# Substitutions in a minibinder against a Bacteroidales prolyl isomerase

The starting design is a 68-residue minibinder, with a helix and a sheet of strands, that sits against a peptidyl-prolyl cis-trans isomerase from Bacteroidales.

Target sequence: MLVNRKKNWWIMACILLLASCTEPTPQNPTNKLVSTDSVQQNLLLLNQAFVALEQQEINEYIAQHRLNVHLSENGYWYRIDKRGTGNTLKANQLVTIEYYLELLDGTLCYSSEKNGIKQFRVGKFEVEKGLDDFMLLLSLGAEATCIIPSYLAHGVVGDRNCIPPRTPIIYRIKVISIKDN

Starting binder sequence: SSKKYRLLKGVVVVGSKDRLERELEIVVDFLENMLDSGEIPAFEVEVEKNEDGYYEITYYLLVEEDEQ

In silico complex, binder last:
Amino acid sequence: MLVNRKKNWWIMACILLLASCTEPTPQNPTNKLVSTDSVQQNLLLLNQAFVALEQQEINEYIAQHRLNVHLSENGYWYRIDKRGTGNTLKANQLVTIEYYLELLDGTLCYSSEKNGIKQFRVGKFEVEKGLDDFMLLLSLGAEATCIIPSYLAHGVVGDRNCIPPRTPIIYRIKVISIKDN
Amino acid sequence: SSKKYRLLKGVVVVGSKDRLERELEIVVDFLENMLDSGEIPAFEVEVEKNEDGYYEITYYLLVEEDEQ
């Protein structure tokens, strides 16, 4: 599908020719045309619009399922169903969890039953950033749920398997064991 | 002196087919606003499937460069 809009038809012809000859240009320094700065601002706003669309999809899911979740400072939503015992996890501890990973449409992508128990060092980027951050709120034996937006998960490309591009994920987890360095 | 244009390109990968219309509308609306306001003289948007079977919204716009 092709969408083409232009003020002048000869400028459209230049677009096709320039696509092979032009190079990206860094932003002009000082006292440049306002239109150049406005274009960059609009492209930033476009990106923000996609972030907002995903947040709206998450909020609709929360409302539809009547979930009692909190929005974290880092941008994921969470609920702790069972607190567990002892101190909360700290960076560099080795944690083992049972889990389910689902999409907003109910697709079950991964689980500890199908894919094995997940074990990783907290804060070492071995898992999605949102999960890594969420673990710091949990203690041994905790049972919890989090909804992680794509920018804290698998981003614009997804995982090239079950998780599509720009798709939030839902973890349901249980903290099974914690080991120090 | 002549006017020069810089081509900017962007890509939005659509996570599922049912999101295509809404996400395409967002892209086109932003570009049309820039066209109507005079910030850009032209844009083009293409939609094609990639090798993984996802739709990609590719957009191009011309930005006028300062001749200084």
């Amino acid at each position: 599908m092709l969408v083409n809009r232009k003020k002048n038809w000869w400028i459209m012809a230049c677009i096709l020719l320039l696509a092979s000859c032009t190079e990206p240009t860094p932003q002009n320094p000082t006292n440049k045309l306002v239109s150049t700065d406005s274009v960059q601002q609009n492209l930033l706003l476009l990106n923000q619009a996609f972030v907002a669309l995903e947040q709206q999809e998450i909020n609709e899911y929360i409302a539809q399922h009547r979930l009692n979740v909190h929005l974290s400072e880092n941008g994921y939503w969470y609920r702790i169903d069972k607190r567990g015992t002892g101190n909360t996890l700290k960076a560099n501890q080795l944690v083992t969890i049972e889990y389910y990973l689902e999409l907003l449409d109910g697709t079950l992508c991964y689980s500890s039953e199908k894919n094995g128990i997940k074990q990783f060092r907290v804060g070492k980027f071995e898992v999605e950033k949102g999960l890594d951050d969420f673990m710091l709120l949990l203690s041994l034996g905790a049972e919890a749920t989090c909804i992680i937006p794509s920018y804290l998960a698998h981003g614009v490309v997804g995982d090239r398997n079950c998780i599509p591009p720009r798709t939030p994920i839902i973890y349901r987890i249980k903290v099974i064991s914690i080991k120090d360095n | 002196s002549s006017k020069k244009y810089r081509l900017l390109k962007g890509v939005v990968v659509v996570g599922s087919k049912d999101r295509l219309e809404r996400e395409l509308e967002i892209v086109v609306d932003f570009l049309e606003n820039m066209l109507d306001s005079g910030e850009i003289p032209a844009f083009e948007v293409e939609v094609e499937k990639n090798e993984d079977g996802y739709y990609e919204i590719t957009y191009y716009l011309l930005v006028e460069e300062d001749e200084q």

The binder's helix lies along a target helix, covering the target's L45, L46, A49, F50 and L53. The binder's second strand pairs with the target's N-terminal strand through backbone hydrogen bonds, while its first and third strands meet the target loop around P165. All structures and binding effects here are computed rather than measured, and may be mistaken.

Substitutions always refer to the binder. Each variant is built on, and compared with, the best design so far, called the reference.

## 1. E39Y

For the E39Y variant, predicted affinity falls sharply relative to the reference. The binder's E39 sits in the loop after the helix and hydrogen bonds to the target's S38 and N42. With tyrosine there, no reliable bound arrangement emerges. A bulky ring is probably a poor replacement for a carboxylate that accepts hydrogen bonds from these small polar side chains. The starting design remains the reference.

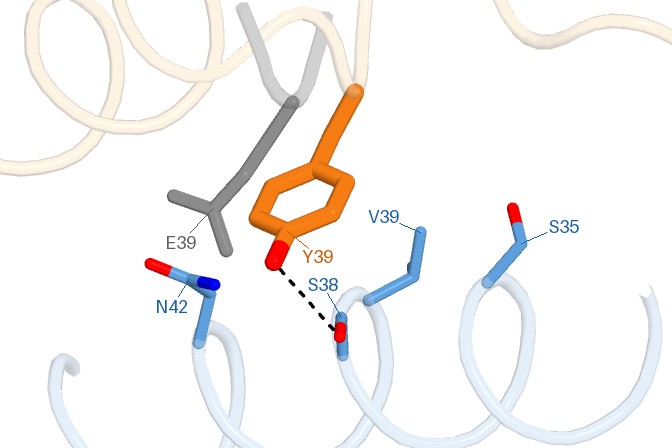
E39Y beside the target's S35, S38, V39 and N42, with the old side chain gray, the new one orange and target residues blue. The close-ups each come from a single predicted structure, whose polar contacts are dashed; the text counts only contacts that most of the models share.

## 2. L7M and E39K

With L7M and E39K, the binder appears in the model to bind less tightly. In its first strand, L7 rests against the target's A19, a contact that methionine does not maintain. Lysine at 39 only grazes the target's S38 and N42, without glutamate's hydrogen bonds, and the binder shifts. Either loss could be responsible, and neither substitution is kept.

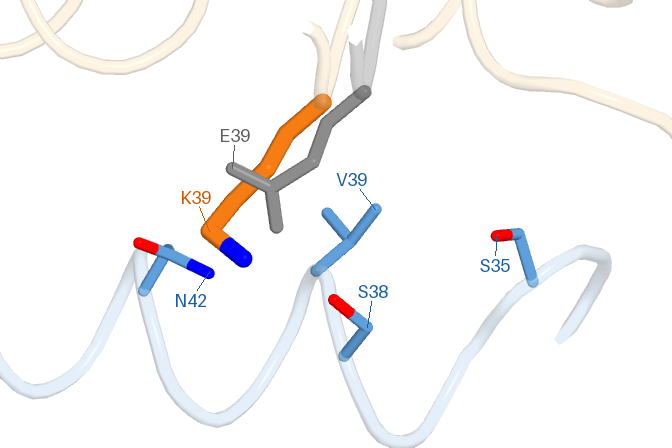
E39K with the target's S35, S38, V39 and N42.

## 3. V12T and E39W

After V12T and E39W, the modelled interface is plausibly much less stable. The binder's V12, in the first strand, lies against the target's F50, and threonine brings a hydroxyl to that nonpolar contact. Tryptophan removes the carboxylate at 39. The complex cannot be modelled with confidence, and since tyrosine alone had the same effect, V12T need not be to blame. Both are discarded.

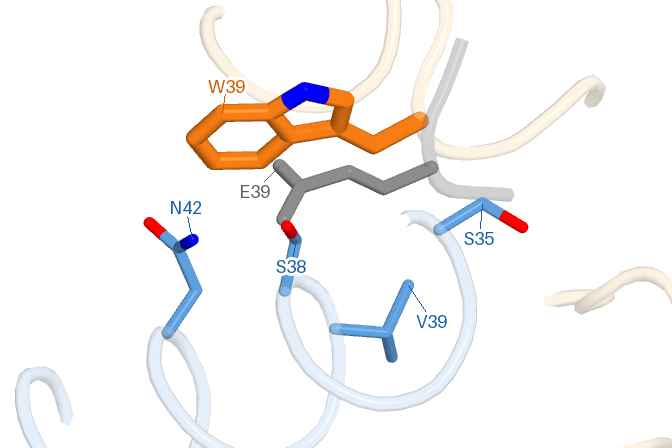
E39W with the target's S35, S38, V39 and N42.

## 4. V27M

For the V27M variant, we would expect stronger binding than the reference's. Valine, in the middle of the binder's helix, touches the target's F50, whereas methionine reaches both F50 and L46. A longer, flexible nonpolar side chain probably fills this hydrophobic patch more completely.

The binder also resettles. Its R19 comes against the target's L53 and E57, and its R22 forms a salt bridge with the target's E60, while its L24 and Y59 lose their contacts. This variant becomes the reference.

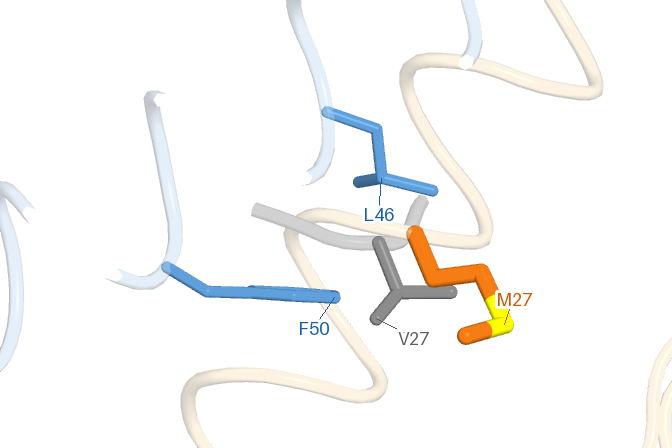
V27M with the target's L46 and F50.

## 5. A42L

Predicted binding deteriorates greatly after A42L. In the current reference, the binder's A42 makes no persistent target contact, but it lies in the second strand, beside the stretch that pairs with the target. The leucine variant has no dependable docked structure. Lost contacts cannot explain this, although the larger side chain may crowd the strand pairing. Alanine stays.

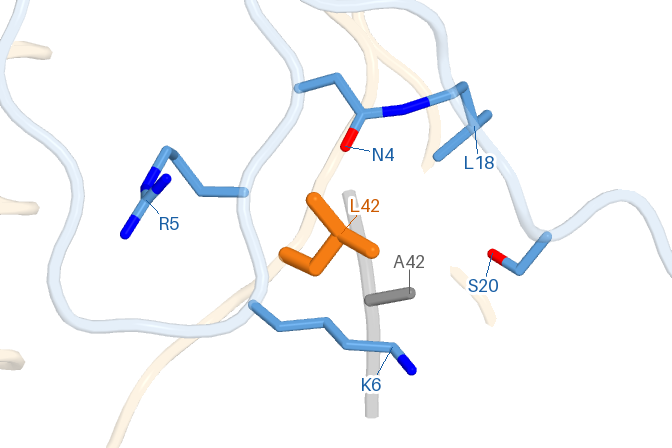
A42L laid onto the earlier design's pose, with the target's N4, R5, K6, L18 and S20.

## 6. M34S and V47W

For the variant with M34S and V47W, predicted affinity drops steeply. The binder's M34, late in the helix, lies against the target's V39 and N42. Its V47, in the second strand, meets the target's M1 through both backbone and side chain. No convincing complex is obtained. Serine may be too short for the first site, or tryptophan too large for the second, and neither is retained.

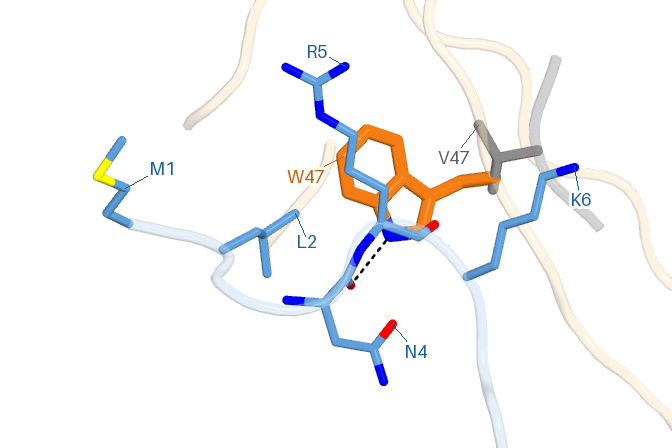
V47W with the target's M1, L2, N4, R5 and K6.

## 7. E23P

With E23P, the binder is predicted to hold the target less tightly. The binder's E23, in the helix, touches the target's F50 and L53 and forms a salt bridge with its R166. Proline keeps the nonpolar contacts but loses R166, and as the binder shifts, its R19 stops lying against the target's L53 and E57. Proline lacks a backbone amide hydrogen, so helix distortion may matter as well as its short reach. The reference is unchanged.

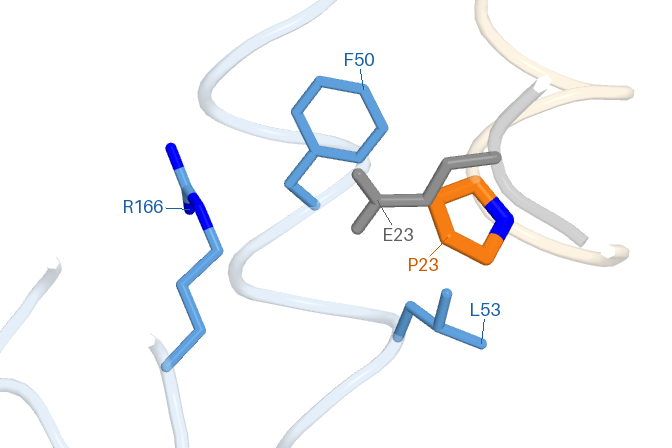
E23P with the target's F50, L53 and R166.

## 8. G15P and S37N

After G15P and S37N, the computed interface is plausibly much more stable. The binder's G15, in the loop before the helix, brushes the target's P164 and P165. In a shifted pose, proline extends this light contact to the target's R166 and T167. Position 37, at the end of the binder's helix, has no lasting contact as either serine or asparagine.

Such modest changes do not account for so large a gain. Proline may stiffen the loop in a useful shape, but neither substitution is tested alone. Both pass into the new reference.

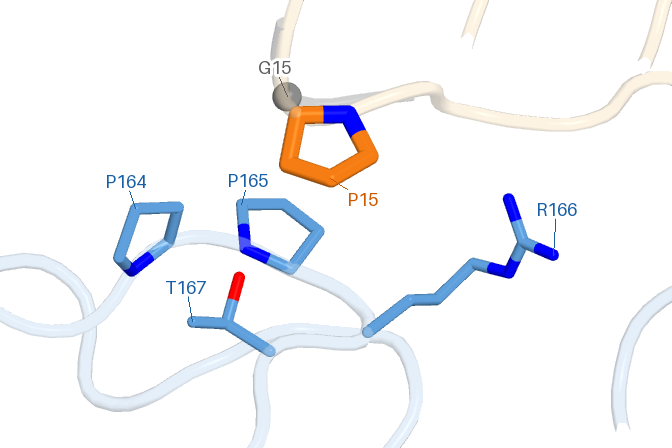
G15P with the target's P164, P165, R166 and T167, the old binder laid onto the new pose.

## 9. R22G and E67D

For the variant with R22G and E67D, we would expect far weaker binding than the reference's. The binder's R22 lies against the target's L53 and forms a salt bridge with its E60. Glycine loses both interactions and tends to destabilize helices, and the pose moves. Position 67, in the binder's tail, has no regular contact before or after, so R22G is the likelier cause. Both are dropped.

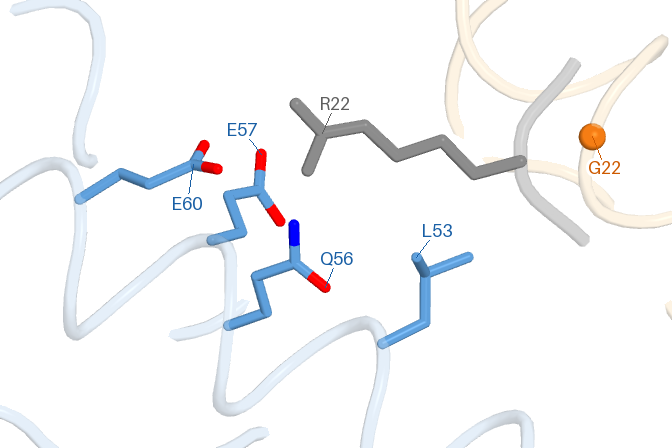
R22G with the target's L53, Q56, E57 and E60.

## 10. E23Y and E39R

Modelled binding deteriorates after E23Y and E39R. Tyrosine at 23 touches the target's F50, L53 and R166, though without a salt bridge. Arginine at 39 hydrogen bonds to the target's S38 but not to N42. The binder shifts, its V12 leaves the target's F50, and its R22 trades the target's E60 for E57. Given the earlier results at 39, tyrosine cannot be singled out. Neither is carried forward.

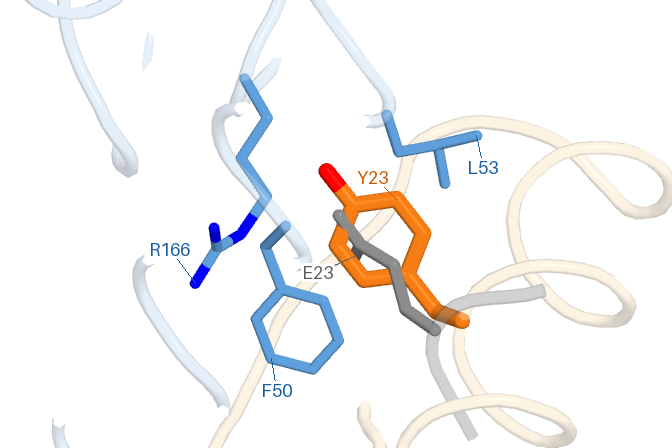
E23Y with the target's F50, L53 and R166.

## 11. V13R and R22W

For the variant with V13R and R22W, computed affinity falls far below the reference's. The binder's V13, in the first strand, rests on the target's P165 and makes a backbone hydrogen bond to its R166. Arginine would bring a positive charge near that target arginine, while tryptophan at 22 cannot form a salt bridge with the target's E60. Either might explain why the binder finds no credible placement. The reference stands.

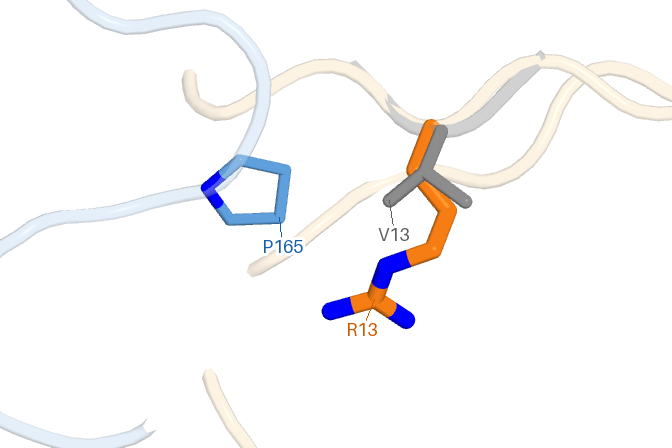
V13R laid onto the earlier design's pose, with the target's P165.

## 12. S1A and F30Y

With S1A and F30Y, the binder appears in the model to bind about as tightly. Its first residue does not engage the target in either form. Its F30, in the helix, covers the target's L45, L46 and A49, and tyrosine keeps both leucines but loses A49 as the pose adjusts. The added hydroxyl seems tolerated without benefit, so neither substitution is adopted.

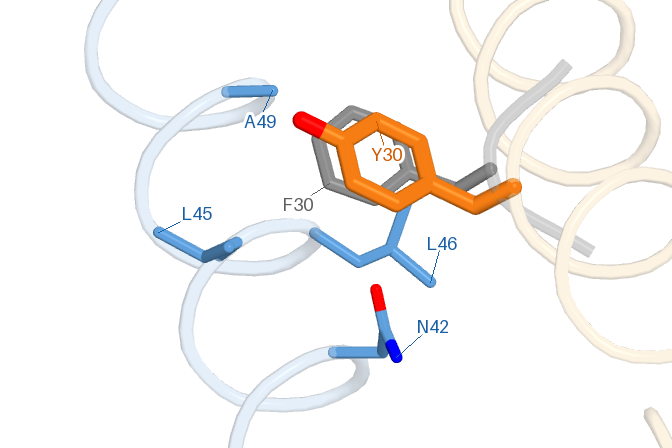
F30Y with the target's N42, L45, L46 and A49.

## 13. R22I and E39Q

After R22I and E39Q, the predicted interface is plausibly less stable. Isoleucine at 22 keeps contact with the target's L53 but gives up the salt bridge to E60. Glutamine at 39, although close to glutamate in size, only skims the target's S38, V39 and N42. The binder's R19 also loses its hydrogen bond to the backbone of the target's R166. Shape alone seems insufficient at one or both sites, and both substitutions are set aside.

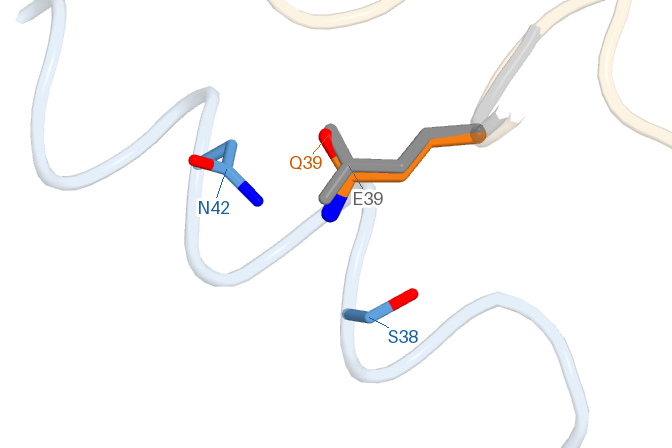
E39Q with the target's S38 and N42, the old binder laid onto the new pose.

## 14. R19Q and R22A

For the variant with R19Q and R22A, we would expect much weaker binding. Both arginines lie early in the binder's helix and touch the target's L53. The binder's R19 forms a salt bridge with the target's E57 and hydrogen bonds to the backbone of its R166, while the binder's R22 pairs with the target's E60. Without them, the bound structure is too uncertain to interpret, probably because this acidic patch loses its positive partners. Both arginines stay.

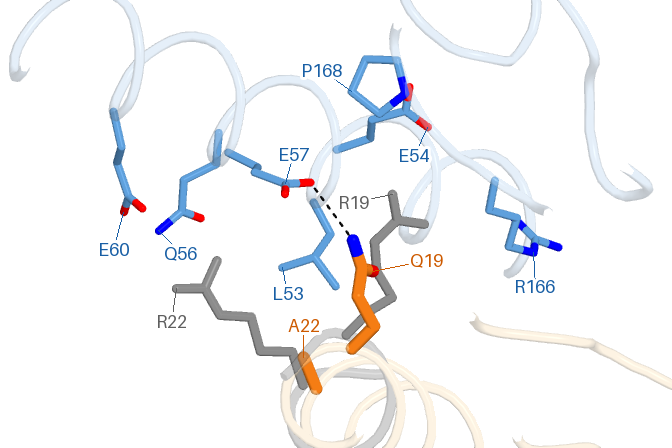
R19Q and R22A with the target's L53, E54, Q56, E57, E60, R166 and P168.

## 15. E39K and D66F

Predicted binding deteriorates severely after E39K and D66F. Lysine again fails to reproduce glutamate's hydrogen bonds, merely brushing the target's S38 and V39. In the binder's tail, D66 lightly touches the target's K32, L33, S35 and T36, and phenylalanine retains only a faint contact with S35. An exposed aromatic ring may add to the cost, but the effects cannot be separated. Neither is kept.

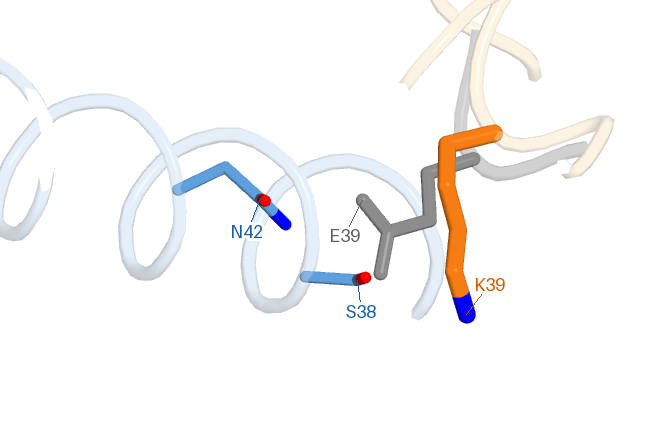
E39K with the target's S38 and N42.

## 16. E23M and V28L

For the variant with E23M and V28L, predicted affinity rises. Methionine at 23 lies against the target's F50 and R166, giving up the salt bridge and the L53 contact. Further along the binder's helix, leucine at 28 settles against the target's V3, which valine hardly reaches. The binder's R22 adds a salt bridge to the target's E57, and its P41 gains a backbone hydrogen bond to the target's K7 and contact with I11.

Better nonpolar packing may underlie the gain, though neither substitution can take sole credit. The salt bridge at 23 is evidently dispensable in this setting. Both are carried forward.

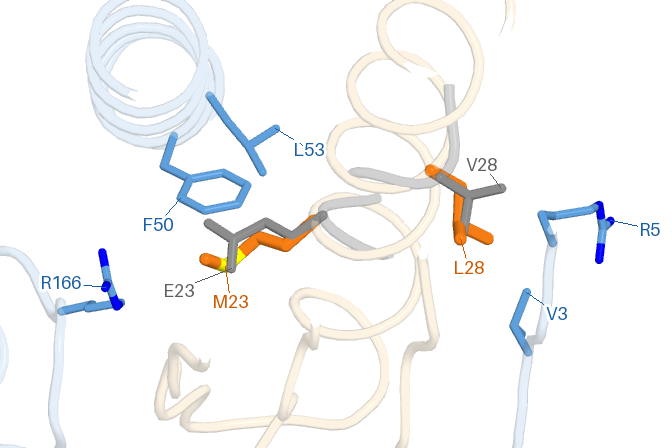
E23M and V28L with the target's V3, R5, F50, L53 and R166.

## The final design

The best design overall carries G15P, E23M, V27M, V28L and S37N. It is predicted to bind far better than the starting design, and its interface is modelled with confidence.

Final binder sequence: SSKKYRLLKGVVVVPSKDRLERMLEIMLDFLENMLDNGEIPAFEVEVEKNEDGYYEITYYLLVEEDEQ

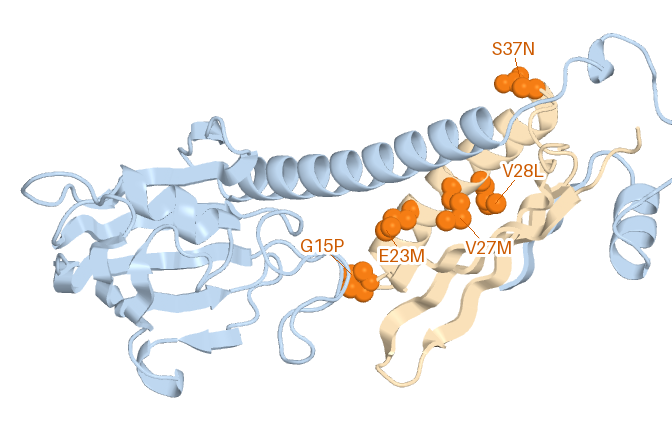
The final complex, with the target pale blue, the binder pale orange and side chains that differ from the start as orange spheres.

## What this target wants from a binder

The predictions favor a nonpolar helix face over the target's L45, L46, A49, F50 and L53. Methionine at binder position 27 has the most direct support, and an aromatic ring suits 30. Methionine at 23 and leucine at 28, which reaches the target's V3, are favored as a pair.

On either side of this face, the predictions favor polar partners: binder arginines at 19 and 22 for the target's E57 and E60, and glutamate at 39 for the target's S38 and N42. Every variant that replaces one of these fares worse, although only E39Y does so in isolation. They also favor proline in the binder's loop at 15, together with asparagine at 37, and keeping V13, M34 and the strand pairing through V47, though the evidence for these comes from paired substitutions.

The changes to avoid, on these predictions, are proline within the helix at 23, a bulky residue such as leucine at 42, and loss of the native charges at 19, 22 and 39.